# A nanobody against a DUF551 domain protein

The target is a DUF551 domain-containing protein from Phyllobacteriaceae, possibly a single domain of it. The site consists mainly of β-strands, with loops alongside.

Target sequence: MEPGVLPGVPSVHGGDEMAARQPIETAPKDGSKVTVYWKDSNGVINESIAQYRDAGWWTYIDSDTQKRVEPTSWRPTSEDSDDE

Starting nanobody (VHH, 125 residues): DVQLVESGGGLVQPGGSLRLSCAASGFALSRGLTGWFRQAPGKEREFIGAIAGNGYNRYYADSEQGRFTISRDNSKNTLYLQMNSLRPEDTAVYYCAKIRSSYGGYGGVEMVKYWGQGTLVTVSS

A model of the two together, with the target as the first chain:
Amino acid sequence: MEPGVLPGVPSVHGGDEMAARQPIETAPKDGSKVTVYWKDSNGVINESIAQYRDAGWWTYIDSDTQKRVEPTSWRPTSEDSDDE
Amino acid sequence: DVQLVESGGGLVQPGGSLRLSCAASGFALSRGLTGWFRQAPGKEREFIGAIAGNGYNRYYADSEQGRFTISRDNSKNTLYLQMNSLRPEDTAVYYCAKIRSSYGGYGGVEMVKYWGQGTLVTVSS
Repeated sequence: MEPGVLPGVPSVHGGDEMAARQPIETAPKDGSKVTVYWKDSNGVINESIAQYRDAGWWTYIDSDTQKRVEPTSWRPTSEDSDDE
Repeated sequence: DVQLVESGGGLVQPGGSLRLSCAASGFALSRGLTGWFRQAPGKEREFIGAIAGNGYNRYYADSEQGRFTISRDNSKNTLYLQMNSLRPEDTAVYYCAKIRSSYGGYGGVEMVKYWGQGTLVTVSS
């Protein structure tokens, strides 16, 4: 799977399903990409596409490089979040 | 030369929605950190949010979580701000910005390399 290429994700409309953020402990750990959230030390909300591997959560910072992140919640990734 | 041109501002009722556009030229949105700021009357210009060039990472000011969504269309080199559940305190000039940092929580005006001219949003009954 190539870094930096977003696979197709289900379209999710409306706030009801998008409001169902869950604690990160319930997220799939099978390597599927999901949308994860955390508030950084500057108070900024980070929303990132990430996957679980090597006992941690990883997002991409460029096409070949992943960075470990420590999210607190997650949701299934929406197709409407990035129009490429 | 770099140019950012906002559009889509106007008068909207409280509770309404509005989508702002920012057409970029002179650089590719996919190669930089770009986002939105706003300035309400009598207030300092404040960060709303940004999207990284790779599309994987988005950043939002805590105060706007859940109401505003940043997106882009790389084929049109256009950045968007979808605003929902608008309130009178959202009345401001909204600015598109190219931000110097790659990403990672920079929300200060001092980090902006290029500004657009702004588009006015008025939320009033």

At the start, the binder's CDR2 and adjoining framework make backbone hydrogen bonds with target Ile45, Glu47 and Ile49, while CDR3 reaches target Ile61. Every structure and binding effect here is computed rather than measured.

Numbering is sequential along each chain, not an antibody scheme. All mutations are in the binder, and each mutant is built on and compared with the running best.

## Arg58Lys and Tyr59Asn

In CDR2, Arg58 pairs backbones with target Glu47 and forms a salt bridge with target Asp82, while Tyr59 rests against target Val44 and Asn46. The double mutant's affinity is estimated to be far lower than the starting design's. No reliable binding position emerges, and the two effects cannot be separated.

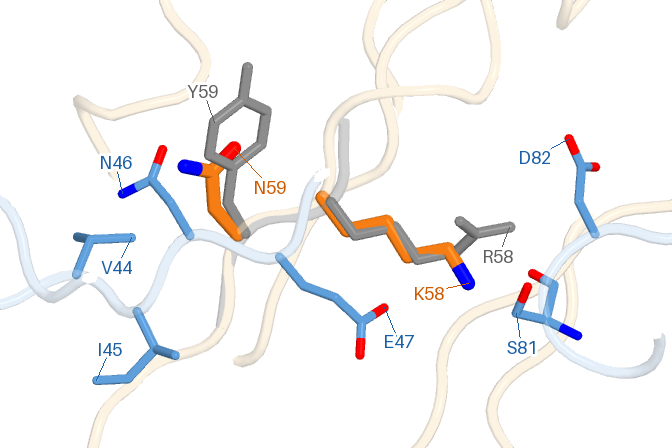
Arg58Lys and Tyr59Asn overlaid on the earlier pose, with old side chains gray, new ones orange and target residues, including Val44, Asn46, Glu47 and Asp82, blue. These views use one predicted model apiece and draw its polar contacts as dashes; some don't hold up in repeat predictions, and the text doesn't count them.

## Gly107Phe

Gly107, in CDR3, has no consistent target contact. From what the model says, Gly107Phe likely enhances binding. The new ring lies against target Val44, probably burying hydrophobic surface that glycine cannot cover. This mutant becomes the running best.

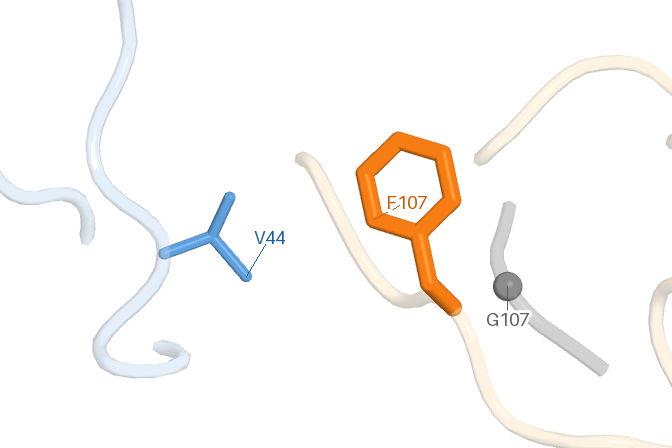
Gly107Phe with target Val44.

## Arg58Lys and Lys113Asp

Arg58 now meets target Glu47 through backbone pairing, packing and a salt bridge; Lys113, in CDR3, has no lasting target contact. With both mutations, the binder is expected to bind more tightly, and both carry forward. Lys58 keeps the positive charge and the same interactions, and Asp113 gains none, so the contacts neither explain the gain nor assign it to either mutation.

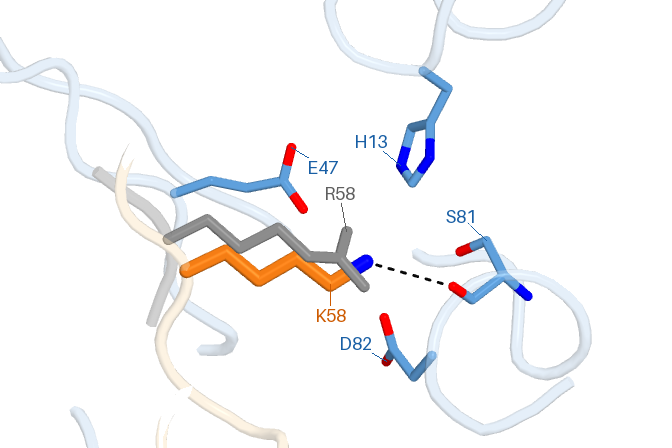
Arg58Lys with target His13, Glu47 and Asp82.

## Gly55Ala

Gly55, in CDR2, grazes target Ile49. The mutant's affinity is estimated to be lower than that of the running best. Ala55 meets target Glu84, but the binder moves, breaking hydrogen bonds to target Lys33, Thr59 and Tyr60. The loop may need glycine's small size or backbone freedom.

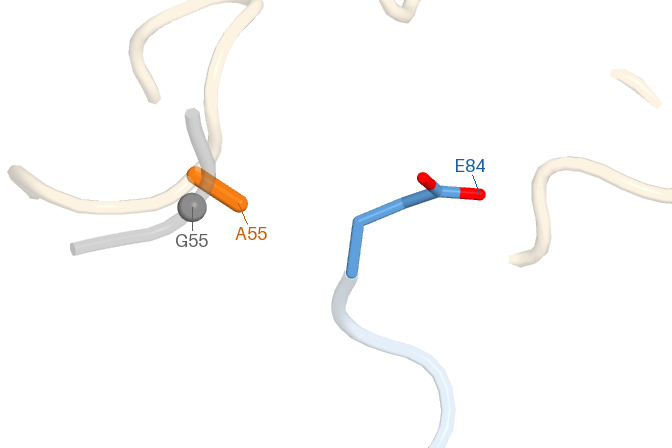
Gly55Ala with target Glu84.

## Gly105Gln

Gly105, in CDR3, brushes target Asp40, Asn42 and Val44. The model suggests that Gly105Gln has little effect on binding, and it is not kept. Gln105 makes a backbone hydrogen bond to target Asn42, apparently with little net benefit.

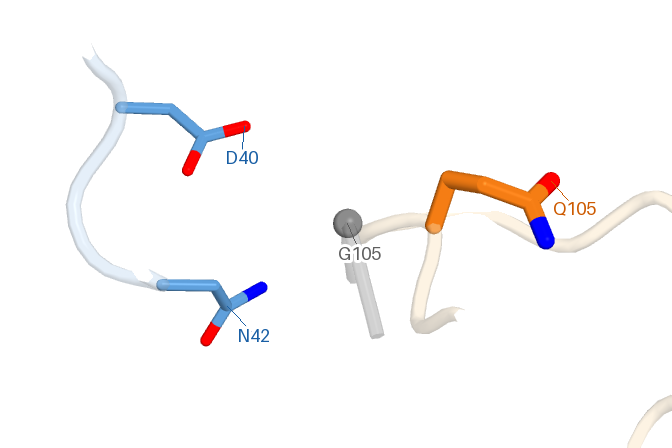
Gly105Gln with target Asp40 and Asn42.

## Asn54Glu and Gly55Val

In CDR2, Asn54 hydrogen-bonds to the backbone of target Tyr60, and Gly55 skims target Ile49. With both replaced, the binder is expected to bind less tightly. Glu54 only grazes target Ser63, while Val55 lies against target Tyr60, Ile61 and Asp62. The binder shifts, and its Tyr56 loses hydrogen bonds to target Lys33 and Ile49. Either mutation could be unseating the loop.

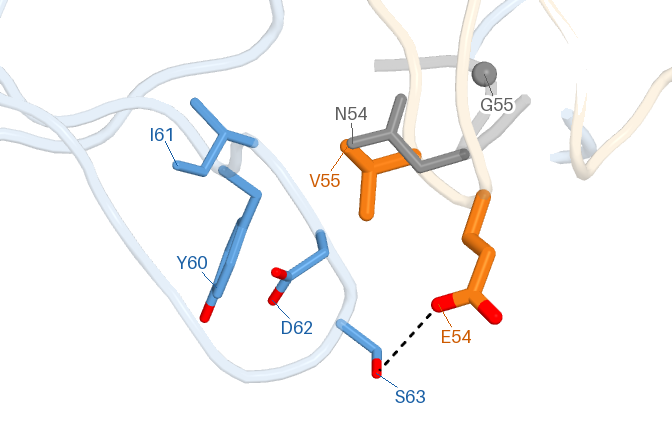
Asn54Glu and Gly55Val with target Tyr60 through Ser63.

## Tyr59Val and Gly105His

Tyr59 covers target Val44 and Asn46; Gly105 lightly touches target Asp40, Asn42 and Val44. This mutant's estimated affinity is far below that of the running best. In a shifted pose, Val59 retains only target Asn46, while His105 hydrogen-bonds to target Asp40 and Asn42. Lost ring packing may outweigh those bonds, though neither mutation is isolated.

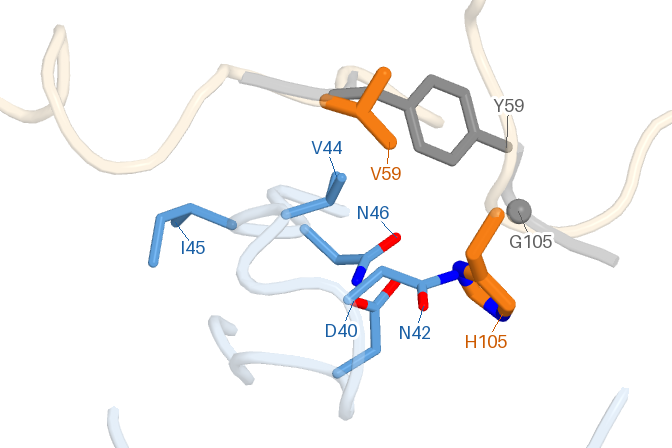
Tyr59Val and Gly105His with target Asp40, Asn42, Val44 and Asn46.

## Tyr59Glu

Here Tyr59 alone changes, at its contact with target Val44 and Asn46. According to the model, Tyr59Glu likely diminishes binding greatly. The binder cannot be placed with confidence; a carboxylate is plausibly a poor substitute for a ring beside hydrophobic valine.

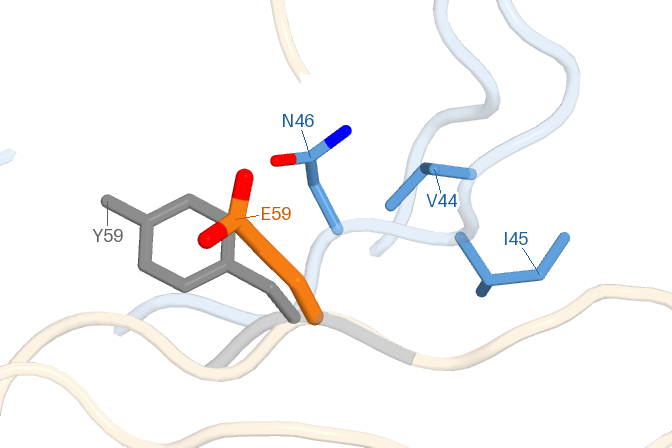
Tyr59Glu with target Val44, Ile45 and Asn46.

## Tyr59Leu

Leucine replaces the Tyr59 ring that lies on target Val44 and Asn46. With Tyr59Leu, the binder is expected to bind far less tightly. Leu59 touches both residues, but the binder moves, losing hydrogen bonds to target Tyr60 and Lys33 and gaining others to target Ile61 and Ser48. Hydrophobicity alone seems insufficient; the ring's flat shape may position CDR2.

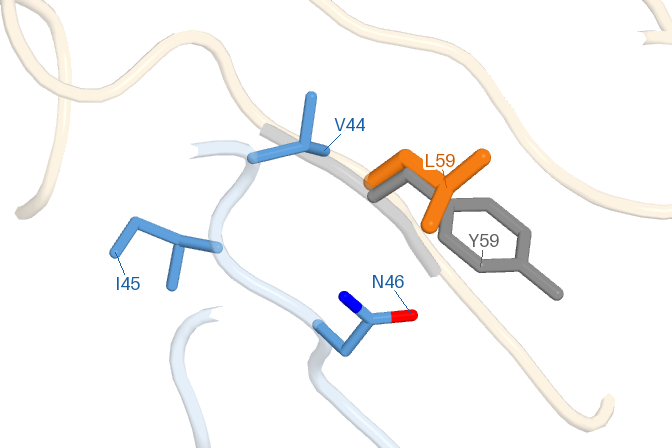
Tyr59Leu with target Val44, Ile45 and Asn46.

## Asn54Arg and Tyr56Glu

Asn54 bonds to the backbone of target Tyr60. Tyr56, also in CDR2, hydrogen-bonds to target Lys33, pairs backbones with target Ile49 and rests on target Ile49 and Tyr60. The double mutant's affinity is estimated to fall below that of the running best. The pose changes, Arg54 finds no stable partner, and Glu56 keeps only packing against target Ile49. Losses at either position could be responsible.

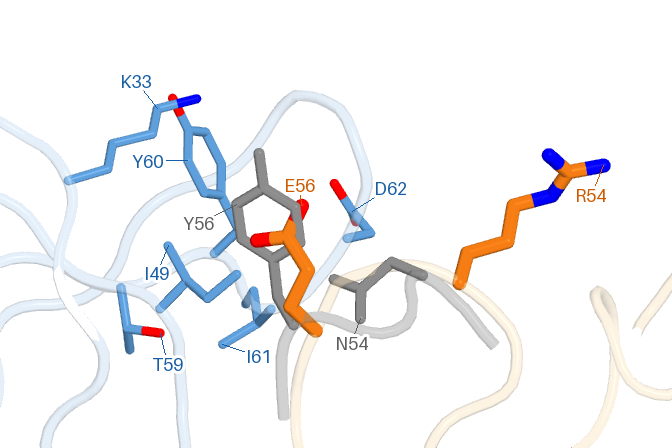
Asn54Arg and Tyr56Glu with target Lys33, Ile49 and Tyr60.

## Gly53Tyr

Gly53, in CDR2, makes no persistent target contact. The model indicates that Gly53Tyr likely weakens binding sharply. Tyr53 scarcely reaches target Ile61 and Asp62. The displaced binder gains a hydrogen bond to target Ile61 but loses those to target Lys33, Thr59 and Tyr60, suggesting that the loop cannot accommodate this bulk.

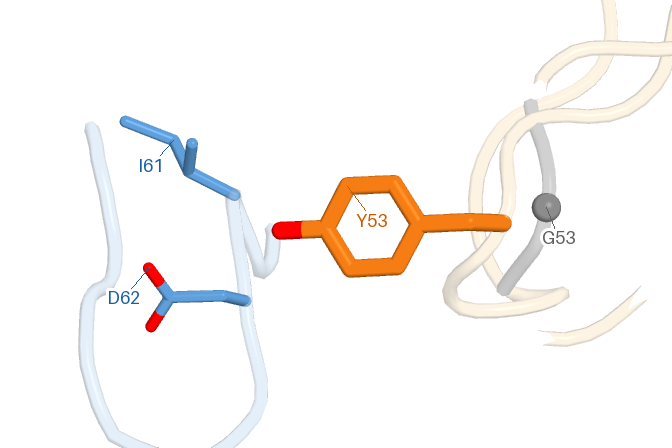
Gly53Tyr with target Ile61 and Asp62.

## Asn54His

Asn54 hydrogen-bonds to the backbone of target Tyr60. With Asn54His, the binder is expected to bind less tightly. His54 bonds to the backbone of target Ile61 instead, and binder Tyr56 loses its bond to target Lys33. The reach of the compact amide probably suits this spot better.

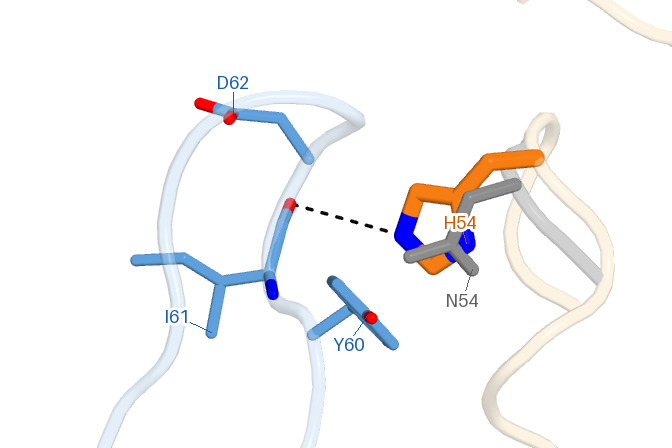
Asn54His with target Tyr60, Ile61 and Asp62.

## Ala52Ser

Ala52, in CDR2, has no regular partner on the target. The mutant's affinity is estimated to be higher than that of the running best, which it replaces. Ser52 has no such partner either, so contacts do not explain the gain. Its hydroxyl might steady the loop.

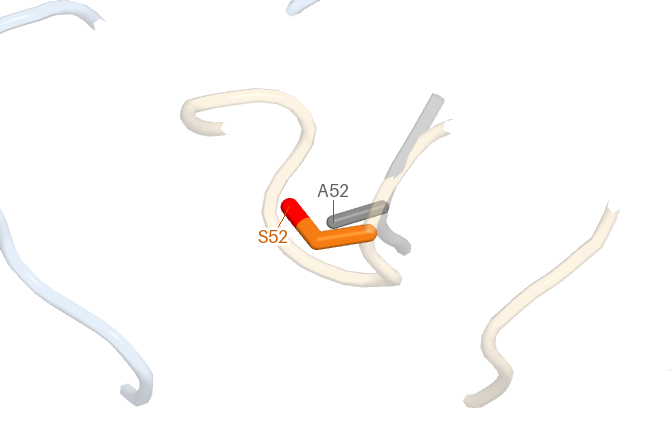
Ala52Ser, with no target residue close enough to draw.

## Gly105Tyr

Gly105 now makes a backbone hydrogen bond to target Asn42. From what the model says, Gly105Tyr likely leaves binding about the same, and glycine stays. Tyr105 preserves that bond and adds packing against target Asp40, a charged residue that probably offers a ring little reward.

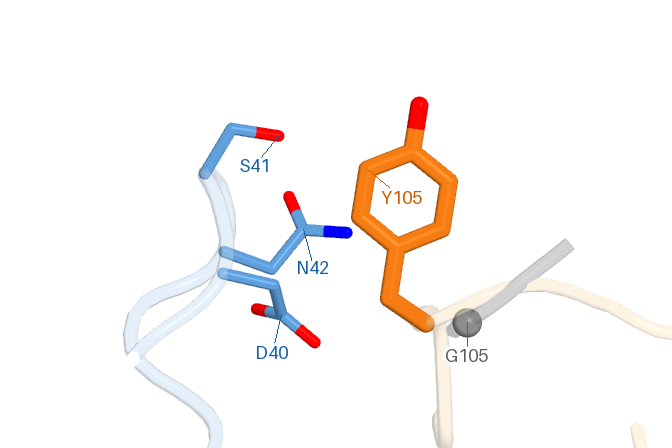
Gly105Tyr with target Asp40, Ser41 and Asn42.

## Gly105Leu

Leucine replaces the same glycine, with its backbone bond to target Asn42. With Gly105Leu, the binder is expected to bind about as tightly, and the mutation is not kept. Leu105 only brushes target Asp40 and Asn42, while a shift brings binder Tyr103 against target Lys67, perhaps offsetting the lost bond.

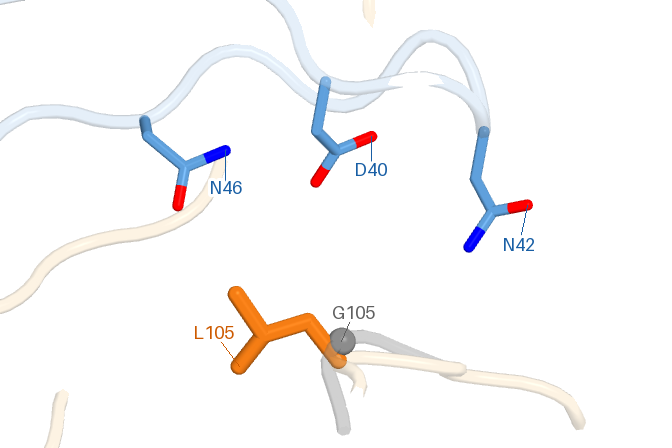
Gly105Leu with target Asp40, Asn42 and Asn46.

## Tyr59Phe and Tyr106Trp

Tyr59 sits on target Val44 and Asn46, and Tyr106, in CDR3, grazes target Asn42. The double mutant's affinity is estimated to be close to that of the running best, which stands. Despite a shift, both new rings keep their predecessors' contacts. The hydroxyl of Tyr59 therefore looks dispensable, unless the mutations offset each other.

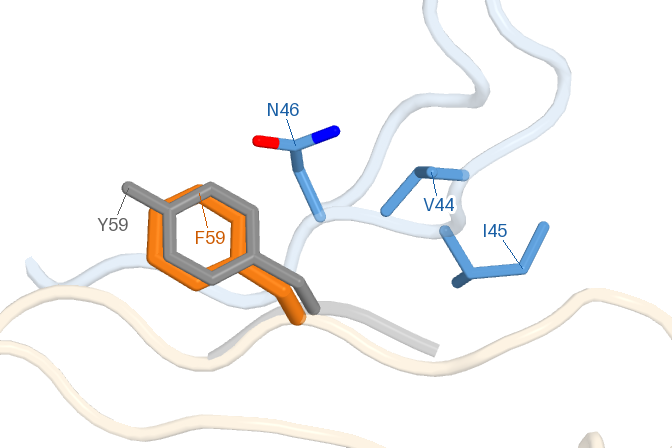
Tyr59Phe with target Val44, Ile45 and Asn46.

## Asn54Gly

This mutation removes the Asn54 side chain, which bonds to the backbone of target Tyr60. The model suggests that Asn54Gly diminishes binding. Gly54 holds no lasting contact, and binder Tyr56 again loses its bond to target Lys33. Asparagine may both anchor the loop and help orient that tyrosine.

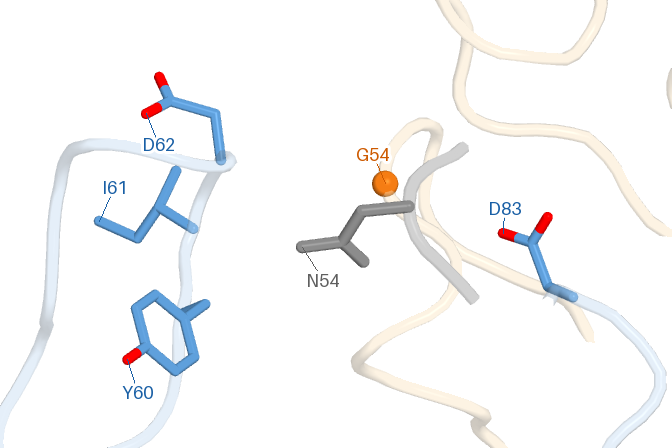
Asn54Gly with target Tyr60, Ile61 and Asp62.

## Tyr59Arg

Arginine takes the place of Tyr59 over target Val44 and Asn46. With Tyr59Arg, the binder is expected to bind less tightly. Arg59 lies against target Val44 and hydrogen-bonds to target Asn46, but the pose moves and binder Phe107 loses its packing on that valine. Arginine's long, flat-tipped side chain may only partly imitate a ring.

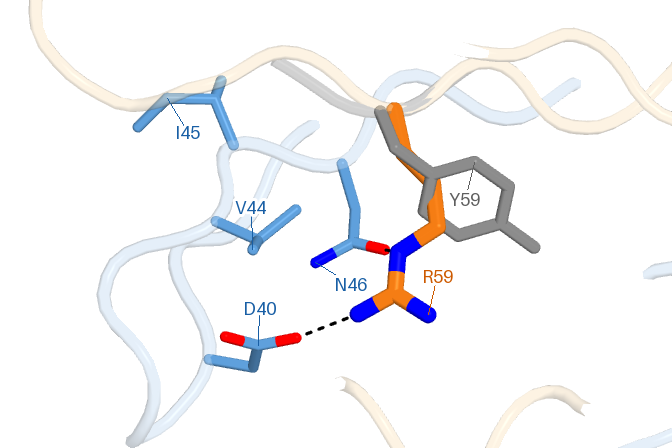
Tyr59Arg with target Asp40, Val44 and Asn46.

## Asn57Trp

Asn57, in CDR2, hydrogen-bonds to target Ser48 and Thr59. The mutant's affinity is estimated to be far lower than that of the running best. Trp57 contacts target Trp38, Ser48, Thr59 and Val69 and bonds to target Asn46 as the binder shifts. Broader packing apparently cannot replace the fit of a small polar residue.

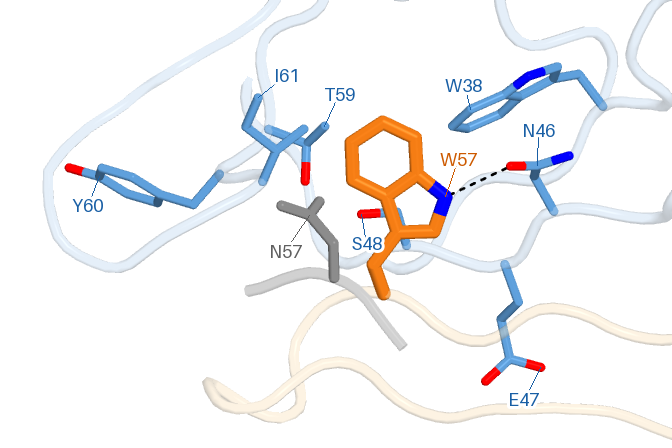
Asn57Trp with target Trp38, Asn46, Ser48 and Thr59.

## The final design and the target's preferences

The best design overall carries Ala52Ser, Arg58Lys, Gly107Phe and Lys113Asp. It is predicted to bind far more tightly than the start, with a confidently modelled interface.

Final sequence: DVQLVESGGGLVQPGGSLRLSCAASGFALSRGLTGWFRQAPGKEREFIGAISGNGYNKYYADSEQGRFTISRDNSKNTLYLQMNSLRPEDTAVYYCAKIRSSYGGYFGVEMVDYWGQGTLVTVSS

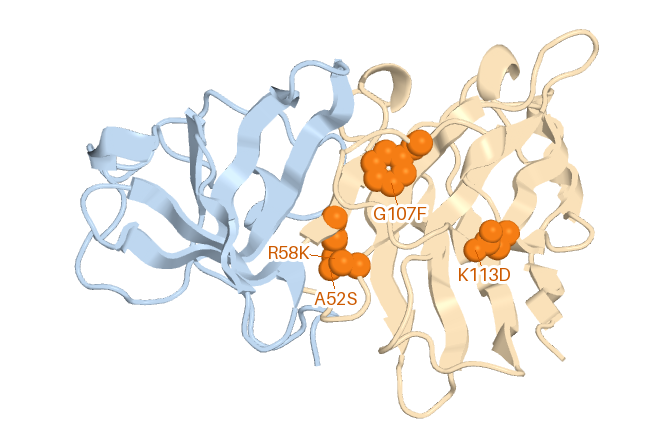
The final complex, with the target pale blue, the binder pale orange and side chains that differ from the start as orange spheres.

The predictions favor a binder whose residues 56, 58 and 60 pair backbones with target Ile49, Glu47 and Ile45. Around that pairing, they favor compact asparagines at binder positions 54 and 57 for hydrogen bonding, and aromatic rings at 59 and 107 to cover target Val44. Binder Tyr56 links target Lys33, Ile49 and Tyr60 but is never changed alone, and the salt bridge from binder Asp62 to target Lys39 is untested.

Elsewhere on the binder, the predictions favor Ser52 and the pairing of Lys58 with Asp113, for reasons the contacts leave open. Position 105 accepts glutamine, tyrosine or leucine without predicted gain. The predictions argue against replacing the glycines at 53 and 55, adding bulk at 57, or using a nonaromatic residue at 59: new contacts seem to count for little when they disturb the way CDR2 sits on the target's strands.